User: The target is an archaeal nucleotidyltransferase domain-containing protein.

Target sequence: MYKKINISILEIFFQSPEQEFNVREVARLRNVSPATASKELHLLEKEKILKKREERNYLLFQSNLESDSYKDIKVYYMIRALRESGLINKLNDFYLKPTIVLYGSAAYGLDTSTSDVDLIVISEKTEAITNLRVYEHKINRAIHLMNIKELKELKNEHLINNVLNGILVQGSIQWI

Starting binder sequence: MPFDRSEFYKLLIKAFDLIKIFRNIDKFEEYFEKNSEGYKEEYIDRLKNLVLILYRIFSGDDDD

Here is the predicted structure of the unmutated complex.
Amino acid sequence: MYKKINISILEIFFQSPEQEFNVREVARLRNVSPATASKELHLLEKEKILKKREERNYLLFQSNLESDSYKDIKVYYMIRALRESGLINKLNDFYLKPTIVLYGSAAYGLDTSTSDVDLIVISEKTEAITNLRVYEHKINRAIHLMNIKELKELKNEHLINNVLNGILVQGSIQWI
Amino acid sequence: MPFDRSEFYKLLIKAFDLIKIFRNIDKFEEYFEKNSEGYKEEYIDRLKNLVLILYRIFSGDDDD
Repeated sequence: MYKKINISILEIFFQSPEQEFNVREVARLRNVSPATASKELHLLEKEKILKKREERNYLLFQSNLESDSYKDIKVYYMIRALRESGLINKLNDFYLKPTIVLYGSAAYGLDTSTSDVDLIVISEKTEAITNLRVYEHKINRAIHLMNIKELKELKNEHLINNVLNGILVQGSIQWI
Repeated sequence: MPFDRSEFYKLLIKAFDLIKIFRNIDKFEEYFEKNSEGYKEEYIDRLKNLVLILYRIFSGDDDD
């Protein structure tokens, strides 16, 4: 019989993928008993979302960057965080429902605690938006935003490929 | 037909929303199979497995 896992445990690891945490640290950050934290961590390790190693008498858990499941959940988490922060609504109001692409390391679930979240906006309106600090605080990442009229404006091959392999957060045609 | 990363994550977001609504894994699987036709089988298997893992996480034994 499963105990419901609070998604906030995954947030600890998504925010600091380079960091290891022991059971007591996770219990403190989640405000739950060490027994509860241990059970949840072992479930996530069994599903290969986290990895563990033993150090003397205790276990250390860390993000499993080789796991496709880990990376997929992390990308989902980022997209949800961007929407819940209000950033997508802000961009919709300012750029009039633009195409929005998430690219770079965050689009692959490979961002670190110091990575930027790379976004590109495609819109007829070319004025640069300002005042993104509130959204950066909500997602705990710096935001790097580019606004362009069309993809052809990008002159760097690596940037173009990175954007083309990104995630289209918005801009899909819905009728078929 | 090629599998597109943007469509993959759109389906994943929708699957999360459906898991919260359905509370019935059989109905979710039925819906997902109907709406995944035309994608590469390996990506569909990956997404289905991930959703089942997340279903266990969200649906626990807690009663509301």

Reply: Every structure and effect here is computed, with outcomes drawn from comparing predicted interfaces rather than from measurements.

User: Is a mutant with tryptophan in place of the binder's Ile13 predicted to hold the target as well as before?

Reply: Yes, about as well, so the starting design remains the current lead. In helix 1, Ile13 rests against the target's Tyr76 and Ile79, and tryptophan also reaches Arg80 and Arg83. But the binder shifts and its Tyr9 and Leu50 lose contacts, which may offset the extra reach.

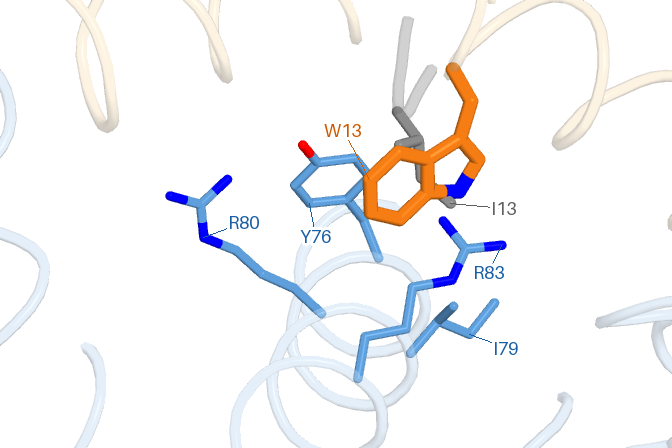
Tryptophan (orange) in place of Ile13 (gray), with the target's Tyr76, Ile79, Arg80 and Arg83 in blue. In every panel, a dashed line is a polar contact in that particular model; the text counts only contacts that most of the models share.

User: Say we put histidine in place of the binder's Arg46. Predicted gain, loss or no real change?

Reply: A loss. Arg46, in helix 3, forms a salt bridge with the target's Asp72. Histidine, shorter and mostly uncharged, manages a hydrogen bond instead, and the binder shifts. The charge pairing seems to matter, and arginine stays.

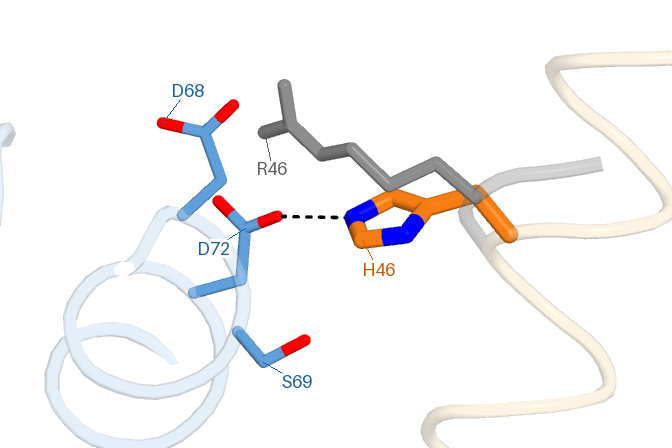
Histidine in place of Arg46, with the target's Asp68, Ser69 and Asp72.

User: True or false: glutamate in place of the binder's Arg5 would cost some predicted binding.

Reply: True, binding is predicted to drop. From helix 1, Arg5 hydrogen-bonds to the target's backbone at Ala107 and Asn165 and lies against Tyr108 and Ile167. Glutamate cannot donate such bonds and makes no lasting contact, which probably explains the loss.

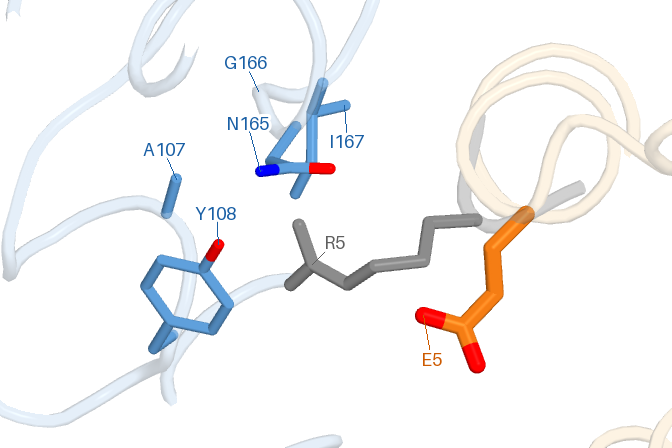
Glutamate in place of Arg5, with the target's Ala107, Tyr108, Asn165, Gly166 and Ile167.

User: Does lysine in place of the binder's Ile53 strengthen the modelled hold?

Reply: Yes, and this mutant becomes the current lead. Ile53, in helix 3, leans on the target's Glu47. Lysine keeps that contact and adds a hydrogen bond to the target's Ser69, so a long chain with a polar tip seems to suit this spot. The binder also shifts, bringing its Ile19 and Leu54 onto the target's Ile5.

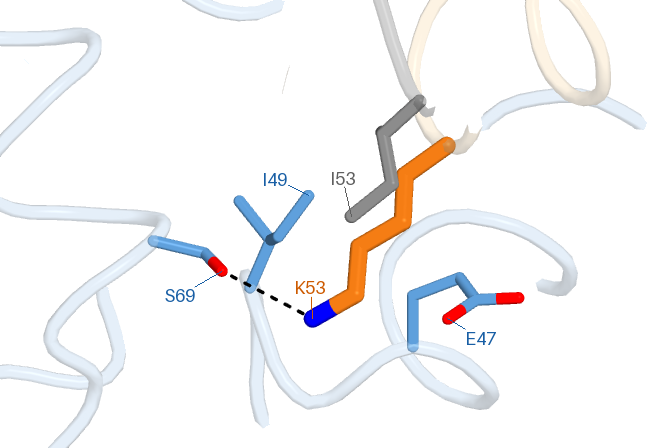
Lysine in place of Ile53, with the target's Glu47, Ile49 and Ser69.

User: With lysine in place of the binder's Arg56, is the predicted hold as good as the current lead's?

Reply: No, it is expected to hold less well, so arginine stays. Both residues form a salt bridge from helix 3 to the target's Glu47, and the contacts don't explain the difference.

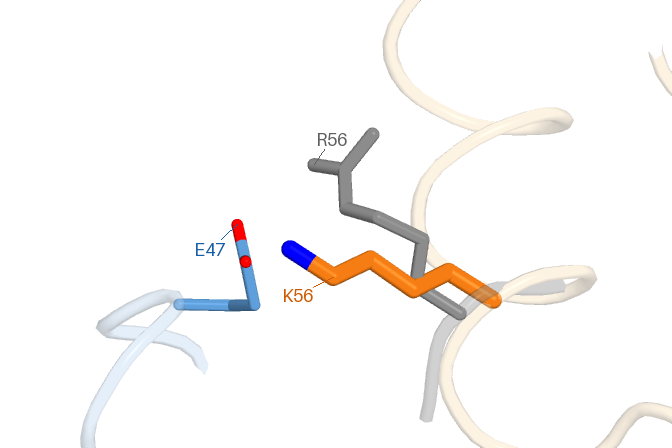
Lysine in place of Arg56, with the target's Glu47.

User: Suppose we put glycine in place of the binder's Lys53. Gain, loss or no real change?

Reply: A predicted loss. Without a side chain, both the contact with the target's Glu47 and the hydrogen bond to Ser69 vanish. Glycine may also loosen the helix. The current lead keeps its lysine.

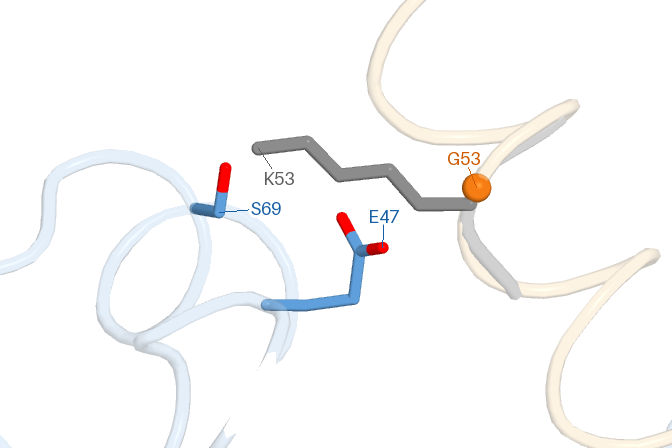
Glycine in place of Lys53, with the target's Glu47 and Ser69.

User: True or false: phenylalanine in place of the binder's Tyr9, with glutamate in place of Asp61, would cost binding.

Reply: False; predicted binding improves, and both swaps enter the current lead. In helix 1, phenylalanine gives up tyrosine's hydrogen bond to the target's Asp72 but still sits against Asp72, Val75 and Ile167, so that bond looks dispensable. Loop position 61 has no stable contact either way, while the binder's Arg23 newly meets the target's Lys3 and Lys4. Neither swap can be credited alone.

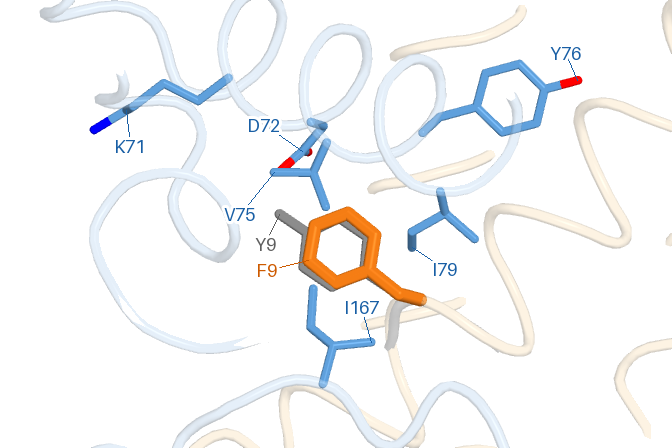
Phenylalanine in place of Tyr9, with the target's Lys71, Asp72, Val75, Tyr76, Ile79 and Ile167.

User: Does asparagine in place of the binder's Asp4 tighten its grip?

Reply: No, predicted binding gets much weaker. Neither residue keeps in touch with the target, so direct contacts offer no explanation. Aspartate often stabilizes the start of a helix, and it may do so for helix 1, but that is a guess.

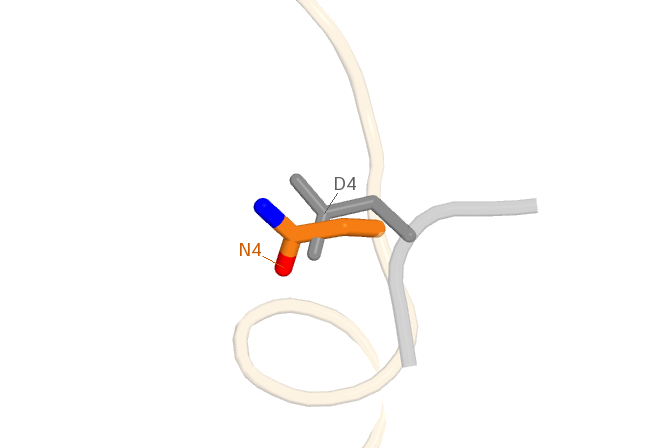
Asparagine in place of Asp4, with no target residue near enough to draw.

User: Does the binder hold on as well with valine in place of its Leu50 and phenylalanine in place of Gly60?

Reply: No, the modelled hold is far poorer, and neither swap is kept. Leu50, in helix 3, sits against the target's Ser69 and Ile73, whereas the shorter valine meets only Asp72. Loop position 60 makes no lasting contact before or after. Valine is the likelier cause, though this mutant cannot separate them.

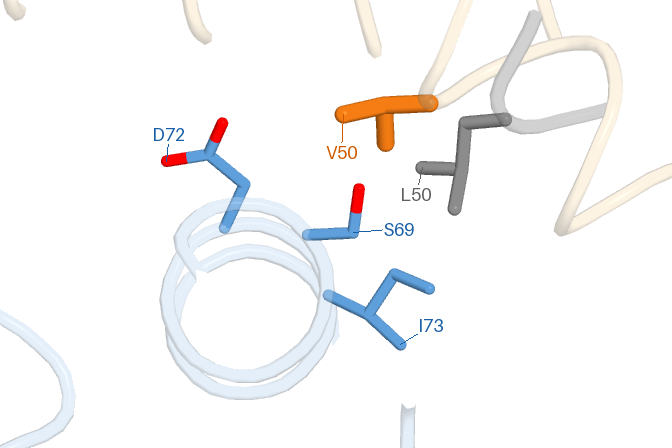
Valine in place of Leu50, with the target's Ser69, Asp72 and Ile73.

User: Say we engineer glutamate in place of the binder's Arg46. Gain, loss or no real change?

Reply: A large predicted loss, with no reliable placement of the binder at all. Arginine lies against the target's Asp68 and pairs with Asp72. Glutamate would probably be repelled by both, which, like the histidine mutant, argues for a positive charge here.

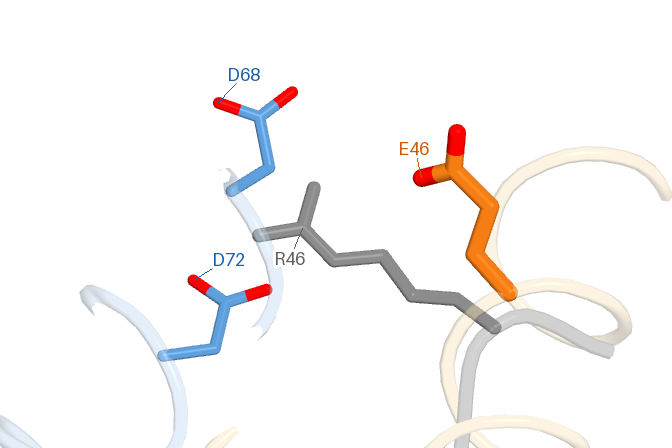
Glutamate in place of Arg46, with the target's Asp68 and Asp72.

User: True or false: the binder would lose binding with glutamine in place of its Met1, tyrosine in place of Ile13, isoleucine in place of Asn35 and phenylalanine in place of Gly60.

Reply: False; it is predicted to gain, and this mutant becomes the current lead. Where Ile13 touched only the target's Tyr76, tyrosine also covers Ile79, Arg80 and Arg83. Phe60 finds the target's Lys3, while positions 1 and 35 stay out of contact. The binder's opening loop also settles in, with Pro2 on the target's Leu164 and Phe3 on Val101 and Val163. No single swap gets the credit, especially as tryptophan at 13 had similar reach without a gain.

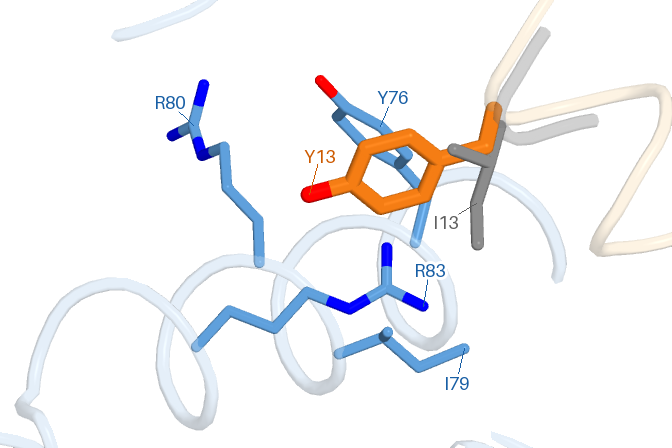
Tyrosine in place of Ile13, with the target's Tyr76, Ile79, Arg80 and Arg83.

User: Do phenylalanine in place of the binder's Leu54 and leucine in place of Phe60 strengthen the hold?

Reply: No, predicted binding falls sharply. Leu54, in helix 3, only grazes the target's Ile5 and Ile73, while phenylalanine presses on both and on Leu10. Leu60 gives up the target's Lys3 and just brushes Ile5. Either swap could be responsible, and the fuller packing at 54 doesn't rescue the pair.

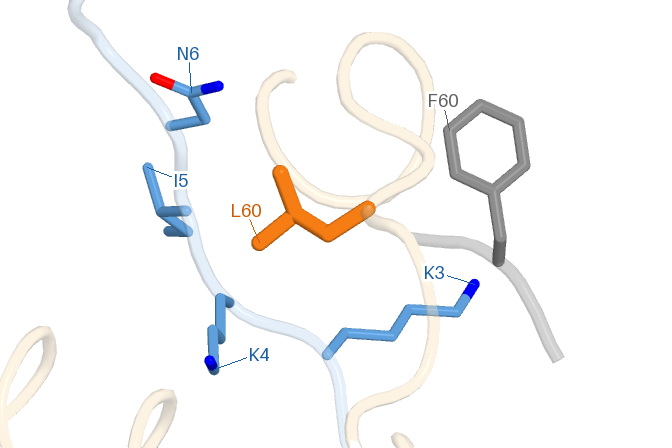
Leucine in place of Phe60, the old binder overlaid on the new pose, with the target's Lys3, Lys4, Ile5 and Asn6.

User: With only valine in place of the binder's Leu50, does it hold on as well as the current lead?

Reply: No, it is predicted to hold far less well. Valine keeps the target's Ser69 and Ile73 and adds Asp72, but the binder shifts, and its Pro2 and Phe3 lose contacts with the target's Leu164, Val101 and Val163. Leucine's length and shape may help seat the whole binder.

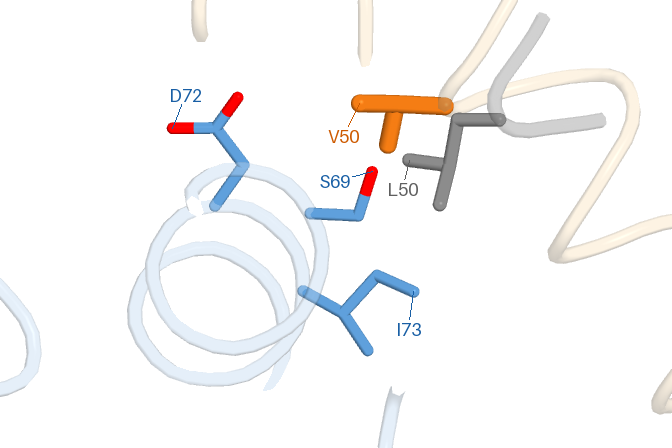
Valine in place of Leu50, with the target's Ser69, Asp72 and Ile73.

User: What about phenylalanine in place of the binder's Leu47: gain, loss or no real change?

Reply: A large predicted loss. This helix 3 position has no persistent target contact with either residue, yet the binder's Pro2 and Phe3 lose those same contacts. Perhaps the larger ring disturbs the binder's own packing.

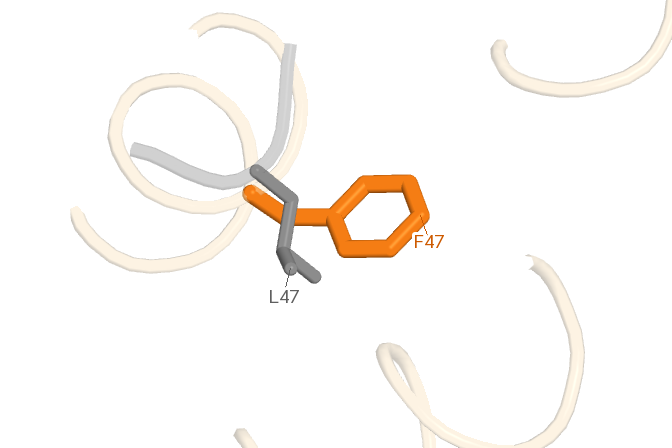
Phenylalanine in place of Leu47, with no target residue near enough to draw.

User: True or false: leucine in place of the binder's Ile19, plus valine in place of Phe60, would cost binding.

Reply: False; predicted binding is about the same, and the current lead stands. In helix 1, Leu19 only skims the target's Ile5, where isoleucine sat firmly. Valine touches the target's Lys3 as phenylalanine did, suggesting that position 60 needs no ring.

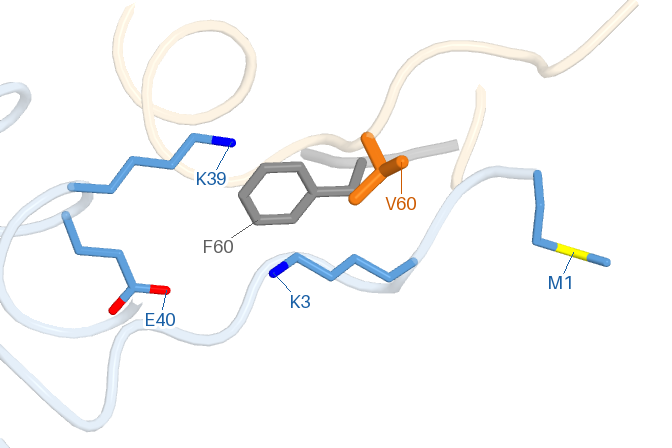
Valine in place of Phe60, with the target's Met1, Lys3, Lys39 and Glu40.

User: Is the hold stronger with tyrosine in place of the binder's Phe16, proline in place of Arg23, lysine in place of Arg56 and asparagine in place of Asp64?

Reply: No, it is predicted to be much weaker. In helix 1, Tyr16 keeps the target's Tyr76 and adds Ile5, but loop residue 23 loses the target's Tyr2. Lys56 retains the salt bridge to the target's Glu47, and position 64 stays clear. The binder's Pro2 and Phe3 lose contacts again. Lys56 was unfavorable alone, but the others' shares are unknown.

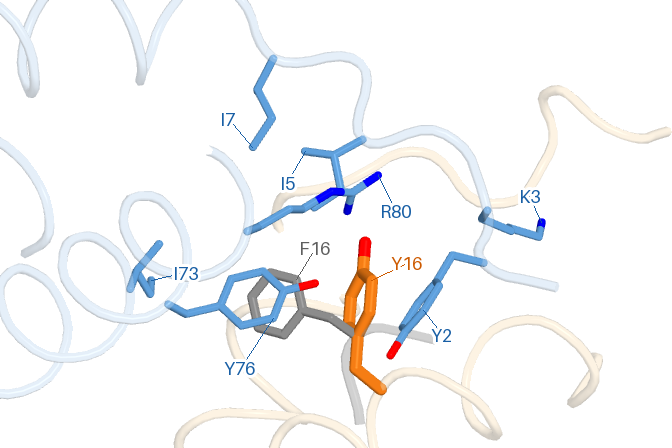
Tyrosine in place of Phe16, with target residues including Ile5, Ile7, Ile73 and Tyr76.

User: Does the binder hold as well with phenylalanine in place of its Tyr13, lysine in place of Arg23, glutamate in place of Arg56 and phenylalanine in place of Ile57?

Reply: No, the computed hold is far worse, and the binder shifts. Phe13 loses the target's Arg80, and Lys23 leaves the target's Tyr2, hardly reaching Met1. Glu56 forfeits the salt bridge and may repel the target's Glu47. Next to it, Phe57 keeps the target's Leu43 and gains a backbone hydrogen bond with Ile5, but drops Leu44 and Glu47. The charge reversal is a plausible cause, though it isn't isolated.

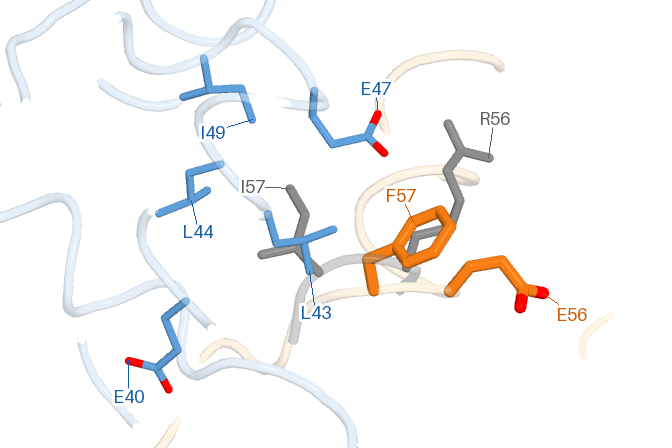
Phenylalanine in place of Ile57 and glutamate in place of Arg56, with the target's Glu40, Leu43, Leu44, Glu47 and Ile49.

User: Say the binder gets leucine in place of Phe3, alanine in place of Ile21, isoleucine in place of Leu50 and tyrosine in place of Phe58. Gain, loss or no real change?

Reply: A large predicted loss. Phe3 nestles among the target's Val101, Val163, Leu164, Leu168 and Ile173, with a backbone hydrogen bond to Leu164; leucine only brushes that patch. Ala21 loses a faint contact with the target's Tyr2, and Ile50 adds Asp72, as valine did. In helix 3, Tyr58 hydrogen-bonds to the target's Glu40 but gives up Asn6, Ile9 and Leu44. Lost hydrophobic packing may be the cause, but the swaps cannot be separated.

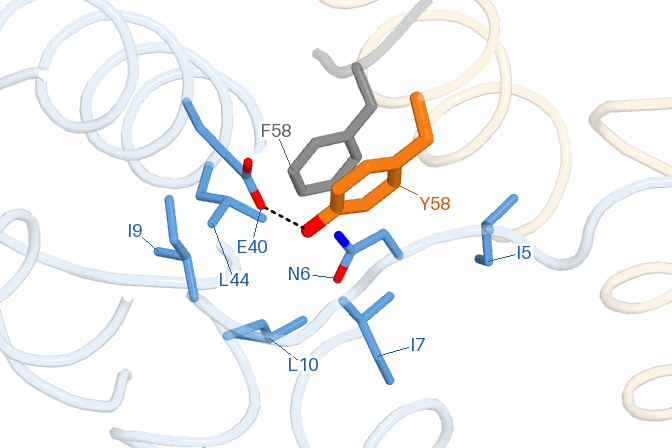
Tyrosine in place of Phe58, with target residues including Ile5, Ile7, Ile9, Glu40 and Leu44.

User: Which design is best overall?

Reply: The current lead, whose confidently modelled interface is predicted to be far better than the start's. It carries Gln1, Phe9, Tyr13, Ile35, Lys53, Phe60 and Glu61.

Final sequence: QPFDRSEFFKLLYKAFDLIKIFRNIDKFEEYFEKISEGYKEEYIDRLKNLVLKLYRIFSFEDDD

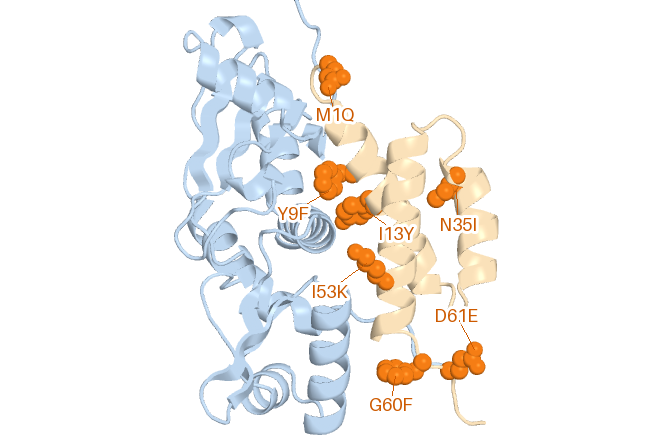
The final complex, target pale blue and binder pale orange, with side chains that differ from the start as orange spheres.

User: What does this target want from a binder?

Reply: The predictions favor arginine at binder positions 46 and 56, facing the target's Asp72 and Glu47, arginine at 5 to bond with the target's backbone, and lysine at 53 to reach its Ser69. They also favor leucine at 50, against the target's Ser69 and Ile73.

Hydrophobic and aromatic side chains carry much of the rest, although these preferences rest on combined swaps. The binder's Phe3 occupies the target's patch around Val163, Phe9 meets Val75 and Ile167, Tyr13 and Phe16 lie on Tyr76, and Ile57 and Phe58 cover Leu44.

The predictions argue against acidic residues in place of those arginines, lysine at 56, histidine at 46, glycine at 53 and valine at 50. They also favor keeping the binder's Asp4 and Leu47, which seem to matter without any steady contact with the target.